The starting design is a nanobody directed at a dirigent protein from Oleeae, the olive tribe; the target chain may be just one domain of that protein.

Target sequence: MHIFIQDEVGDANPTVWEVARSNITSTSPTSFGQVRVLDNLLTVGPDRNSQRVGRAQGLIAFADLQESTLTMNLNFVFTSGQYNGSTLCMLGRNPLGNQYRELAIVGGTGVF

Starting nanobody: EVQLVESGGGLVQAGGSLRLSCVASGIRGAFYYAAWYRQPPGNERDWVATISLWSTDYADSVKGRFTVSRDNAKNTLYLQMNSLEPEDTATYYCWDDIRHIWGQGTLVTVSS

Co-folded model of the target and the binder:
């Protein structure tokens, strides 16, 4: 299964929102302490206009003082297609500077 | 100190191309949530393009002509501008949505 998460960050109807930051976030080399919540479209392909299959919902935060690293807690909620009504839960560490990054799927509901 | 410096602006004939660069210093992981804006002479700053953790998005007026990208190893955000029109004349600014900072701007003038 391959799914693509589509952010909307800009002037119009953003789906990724900053909800908190530390006093040091603006000057931190790792952006430490910024928290965003998101409700992003899931699609079957990299094109935003490809078939929509659900939403990625949850939070991300810069949570490492030394490296630019996100902690990510996302639920993939399937609302159409063969997985409609099912969810996957991702909880992981995303070290943005590394070439290889693995994030765990720690559970699911429905067909998972 | 965290700073953004744009470059690559200049005078170009209609139909031409330019590539703008925005280099971040004093940080790692810049431009995972970033945007280009432009301010036409005598007007407000308008959104042009956004790049996020997973996707890109464009204003309708530039879609298909402009491409935003990033090079994380160089902490550089790019805007490739093709098929330039006189209406694209503006000062172009990069925006780091993680730290809420602006660059100083680079002027693009498109002559007919």

Numbering is sequential along each chain, with no antibody scheme applied. All structures here are models, and every effect on binding is computed from them rather than measured.

All three binder loops meet the target. In CDR1, R28 hydrogen-bonds to target P29, Q66 and S68, while Y32 and Y33 cover target L96, V16, R36 and I60. In CDR2, W54 rests against target I5, L38, M72 and L74. In CDR3, D97 forms a salt bridge with target R36, R99 reaches the stretch from target S26 to S31, and H100 bonds to target E18 and R21. This design is the first baseline, and each step modifies the current baseline and is compared with it.

## Step 1: Positions 32 and 98

Y32F + I98L ranks about level with the baseline. Without its hydroxyl, residue 32 loses a hydrogen bond to the backbone of target L96 but spreads over target R36, I60, F62 and L70. L98 keeps contact with target F62 and gives up backbone bonds to target R21 and Q34. Gains and losses may cancel, and the baseline stays.

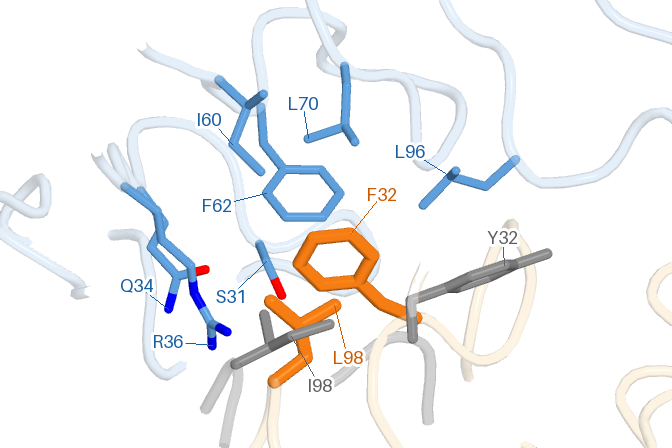
Y32F + I98L near target F62, L70 and L96, with old side chains gray, new ones orange and target residues blue. These views use one predicted model apiece and draw its polar contacts as dashes; only those that persist from model to model count as bonds in the text.

## Step 2: Positions 52 and 55

S52L + S55Q leaves predicted binding essentially unchanged. L52 trades a hydrogen bond to target D7 for nonpolar contact with target V9. The longer Q55 bonds to target Q6 instead of R48. These look like even exchanges, and neither is kept.

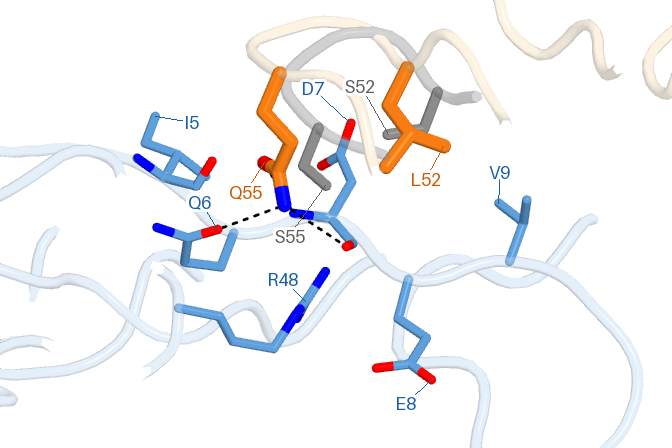
S52L + S55Q beside target Q6, D7, V9 and R48.

## Step 3: Positions 55 and 98

S55N + I98T is a better predicted binder. N55 bonds to target Q6 and the D7 backbone, releasing target R48. T98, branched like isoleucine, still touches target Q34 and F62 and adds a hydrogen bond to target R36. A small polar branch plausibly suits this mixed surface, though either replacement could be responsible. Both enter the baseline.

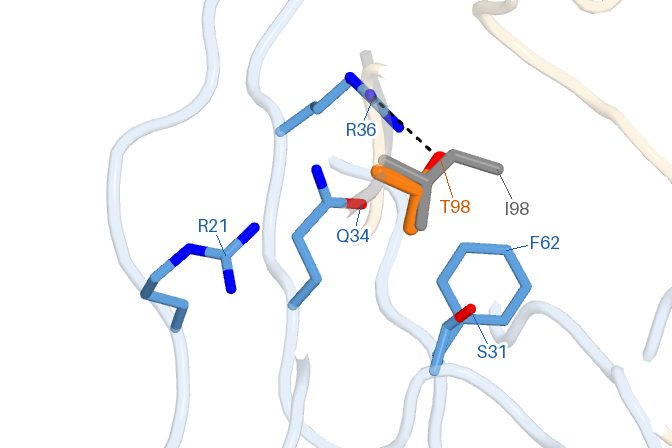
I98T among target R21, Q34, R36 and F62.

## Step 4: Positions 97 and 98

D97Y + T98Y ranks far worse, and the variant cannot be placed reliably on the target. In the baseline, both D97 and T98 engage target R36. Adjacent tyrosines remove the complementary charge and may be too bulky, but no dependable contacts confirm this. The pair is dropped.

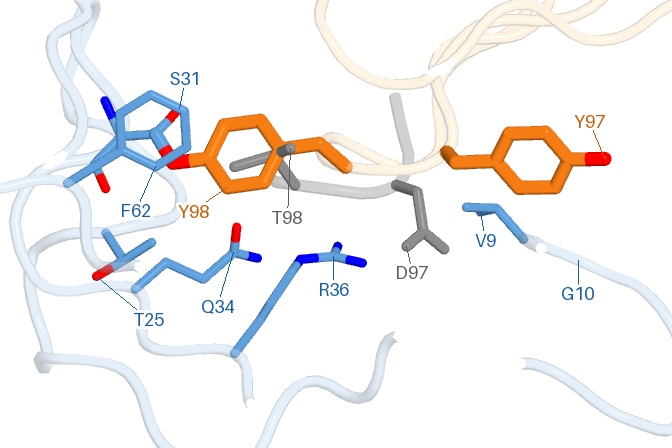
D97Y + T98Y with target Q34, R36 and F62.

## Step 5: Positions 98 and 100

For T98S + H100N, the predicted effect is negative. Serine lacks threonine's methyl group, and S98 retains only the backbone bond to target R21. N100 loses histidine's hold on target E18 and R21. Both side chains seem too small to fill their sites, so the baseline stands.

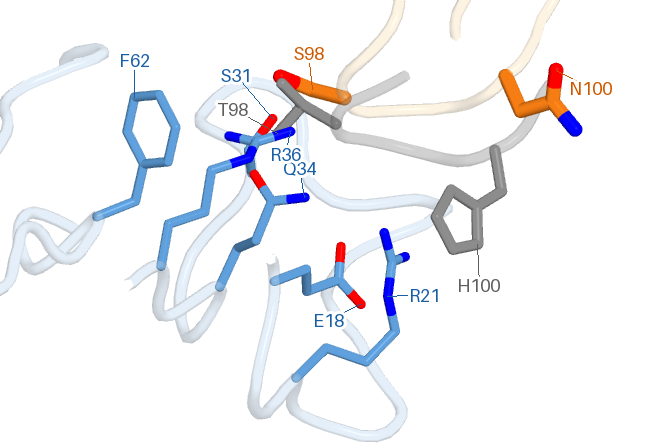
T98S + H100N near target E18, R21, R36 and F62.

## Step 6: Positions 28 and 29

R28D + G29S is disfavored by the calculation. R28 lies along target P29, T30 and Q66 and bonds to the backbone of target L65 and Q66. The short, acidic D28 only grazes this region. S29 gains a bond to the target P29 backbone, apparently too little compensation, and the pair is discarded.

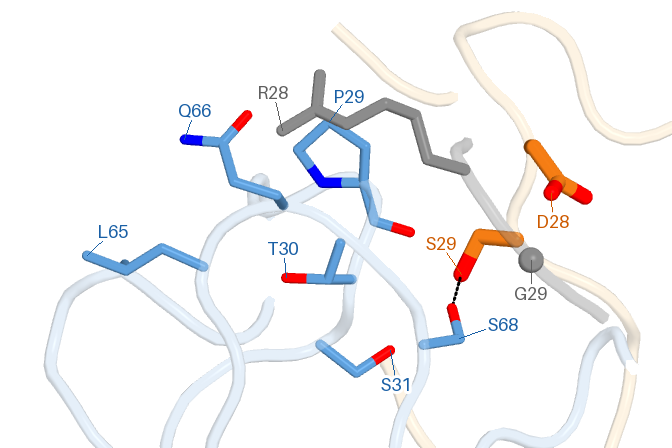
R28D + G29S beside target P29, L65, Q66 and S68.

## Step 7: Positions 54 and 100

W54D + H100W is expected to be a much weaker binder, with no trustworthy bound arrangement. Aspartate would put a charge where W54 covers hydrophobic target I5, L38 and M72, close to the like-charged target D7. Tryptophan may also crowd the site H100 occupies by target E18 and R21. Neither is carried forward.

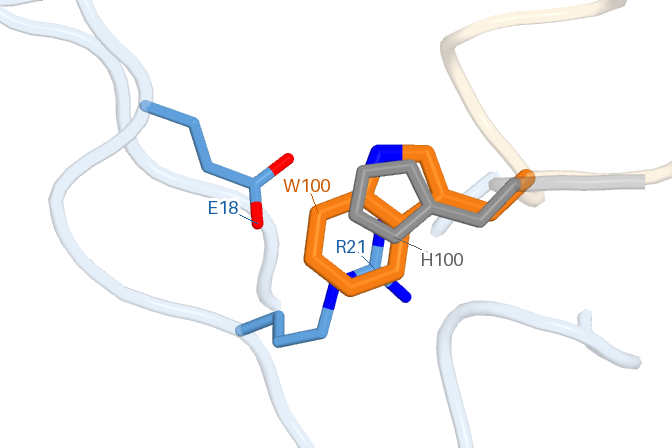
H100W, laid onto the earlier design's pose, beside target E18 and R21.

## Step 8: Positions 30 and 99

A30G + R99S is a far poorer predicted binder. A30 had little target contact to lose, although glycine could loosen CDR1. R99 spans target S26, S28, P29 and S31, whereas S99 scarcely reaches S26. Binder R28 also loses contacts. Lost reach at position 99 is a likely cause, and the baseline is retained.

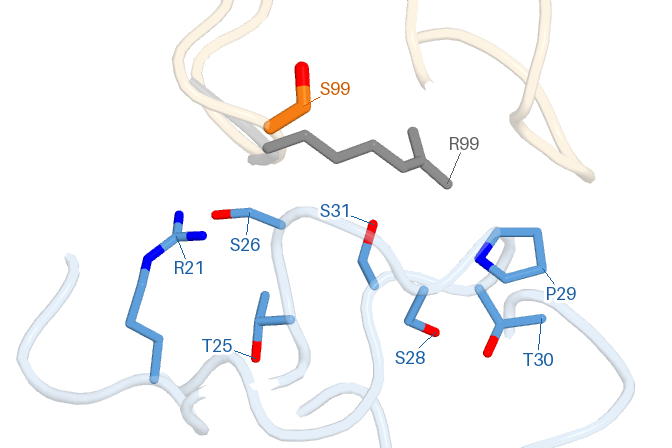
R99S facing target S26, S28, P29 and S31.

## Step 9: Positions 28 and 32

R28T + Y32L ranks worse. T28 keeps only a backbone bond with target P29, abandoning target L65, Q66 and S68. L32 adds contact with target F62 and L70. As in step 1, broader nonpolar contact at position 32 comes with no overall gain, and the variant is set aside.

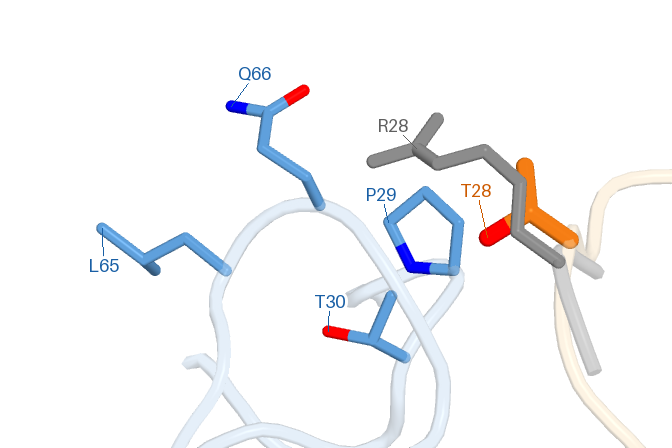
R28T near target P29, T30, L65 and Q66.

## Step 10: Positions 34 and 99

The predicted effect of A34V + R99K is strongly positive. K99 keeps the positive charge and the bond to target S31, lies against target S26, P29 and S31, and bonds to S26 through its backbone. The slimmer lysine may fit this stretch more closely. Residue 34 has no consistent target contact before or after, but valine could help indirectly by supporting the loops. The credit cannot be divided, and both join the baseline.

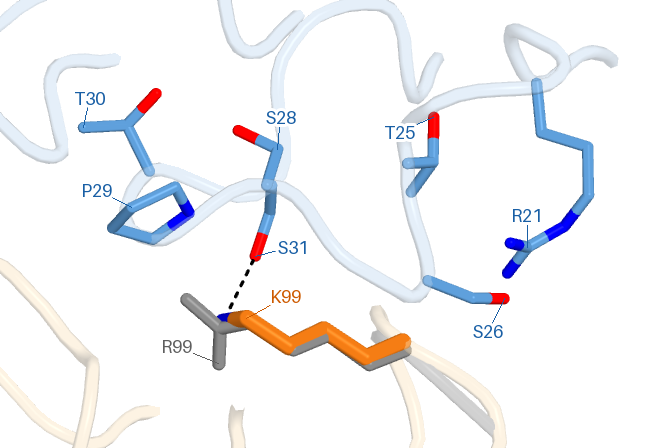
R99K against target S26, P29 and S31.

## Step 11: Positions 55 and 57

N55S + D57S makes no appreciable difference to the ranking. S55 bonds to target D7 but leaves Q6. S57 loses a salt bridge with target R48, yet also ends aspartate's unfavorable approach to target E8. These electrostatic changes may offset each other. The baseline keeps N55 and D57.

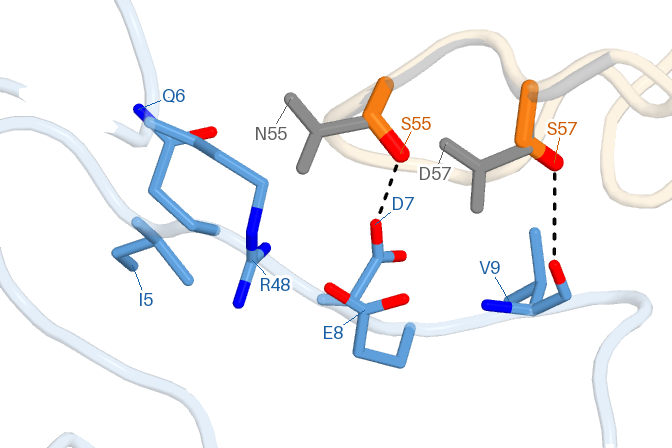
N55S + D57S near target Q6, D7, E8 and R48.

## Step 12: Positions 27 and 100

The calculation strongly disfavors I27R + H100Y. Residue 27 only brushes target P29 in either form. Y100 still bonds to target E18 but swaps R21 for R36. The larger ring may unsettle the polar network around CDR3, although a cost from the new charge at 27 cannot be excluded. Both are left behind.

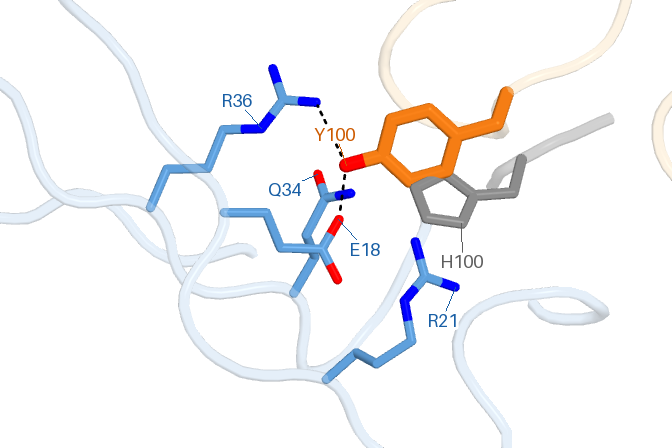
H100Y among target E18, R21 and R36.

## Step 13: Positions 50 and 55

T50V + N55Y ranks much worse. Although similar in size to threonine, V50 loses contact with target V9. Y55 bonds to target R48 in place of Q6 and the D7 backbone. Since serine, glutamine and asparagine all appear tolerated at 55, the ring's bulk may be the problem. The baseline is unchanged.

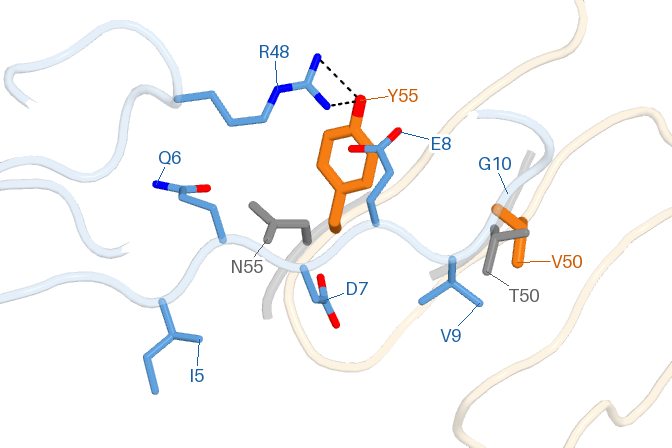
T50V + N55Y beside target Q6, D7, V9 and R48.

## Step 14: Positions 54 and 100

With W54S + H100A, predicted binding is far weaker. S54 forms hydrogen bonds with target I5 and D7 but leaves L38, M72 and L74 behind. A100 loses the bonds to target E18 and R21. New polar bonds apparently cannot make up for the two missing rings, and the variant is not kept.

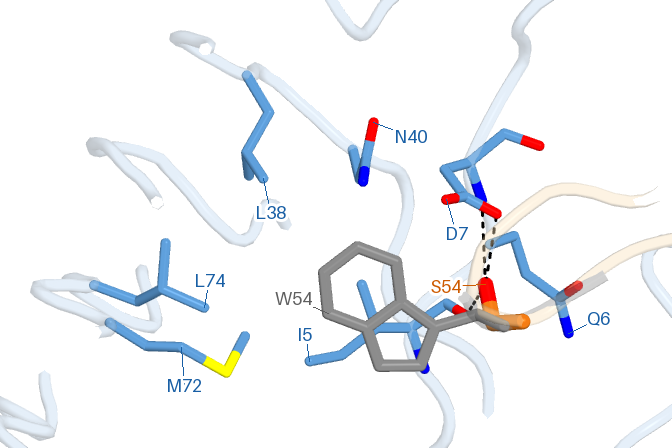
W54S facing target I5, D7, L38, M72 and L74.

## Step 15: Positions 32 and 33

Y32F + Y33L is a poorer predicted binder. F32 spreads across the same patch as in step 1, now giving up a bond to target R101. L33 hardly engages the surface that Y33 covers at target V16, R36 and I60. Because Y32F was part of a neutral pair earlier, Y33L is the likelier cause. Both tyrosines stay.

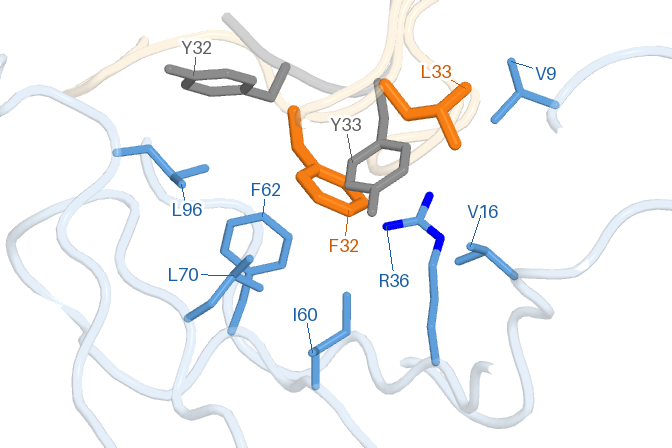
Y32F + Y33L near target V16, R36, I60, F62 and L96.

## Step 16: Positions 28 and 55

R28T + N55S is expected to be a weaker binder. T28 preserves backbone bonds with target P29 and S68 but no longer reaches L65 or Q66. S55 again leaves target Q6. Given the neutral result with N55S in step 11, the missing arginine is the more probable explanation. The baseline holds.

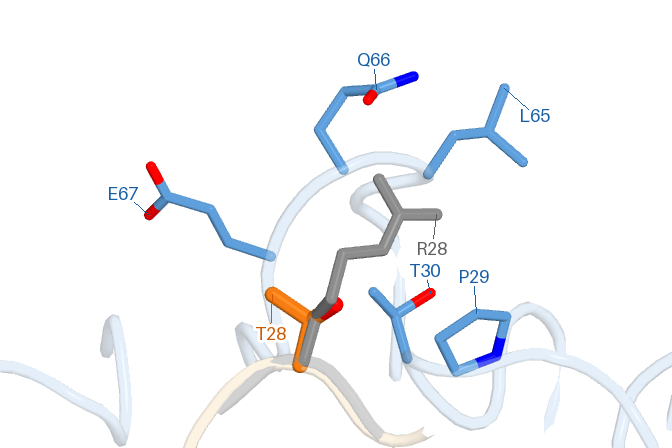
R28T beside target P29, L65 and Q66.

## Step 17: Positions 26 and 27

G26M + I27W has a negative predicted effect. Both positions merely skim target P29, before and after, so their own contacts do not explain the result. The added bulk may shift CDR1, since neighboring R28 loses some of its grip on target Q66. Neither replacement is adopted.

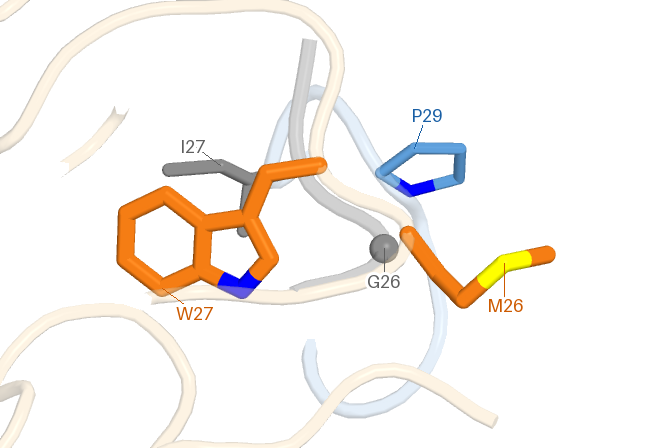
G26M + I27W next to target P29.

## What this target wants from a binder

The best design comes from step 10. It carries A34V + S55N + I98T + R99K and is a far better predicted binder than the start, with a confidently modelled interface.

Final nanobody: EVQLVESGGGLVQAGGSLRLSCVASGIRGAFYYVAWYRQPPGNERDWVATISLWNTDYADSVKGRFTVSRDNAKNTLYLQMNSLEPEDTATYYCWDDTKHIWGQGTLVTVSS

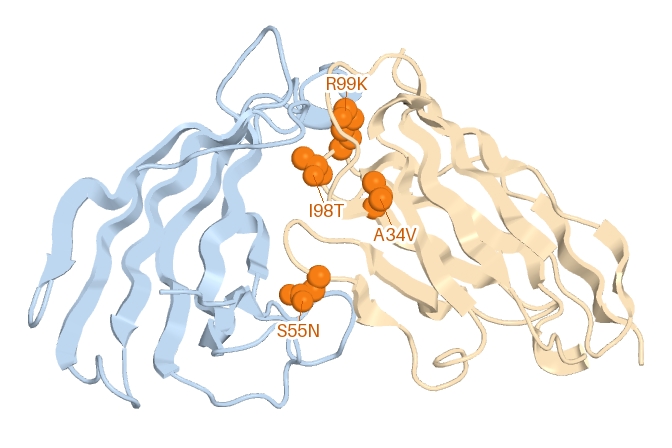
The final complex, with the target pale blue, the binder pale orange and side chains that differ from the start as orange spheres.

Because replacements came in pairs, preferences at single positions remain inferences. In CDR1, the predictions favor a long arginine at 28 to reach target L65 and Q66, and tyrosine at 33 over target V16, R36 and I60. In CDR2, they favor tryptophan at 54 for the hydrophobic patch around target L38 and M72, and a modest polar side chain at 55 beside target Q6 and D7.

In CDR3, they favor aspartate at 97 and threonine at 98 around target R36, lysine at 99 along target S26 to S31, and histidine at 100 by target E18 and R21. Lysine's gain came together with valine at binder position 34, so these are best kept as a pair.

The predictions argue against shortening binder residues 28, 33, 54 or 99 to side chains that cannot reach their partners, replacing H100, or adding large rings at 27, 55, 97 or 98.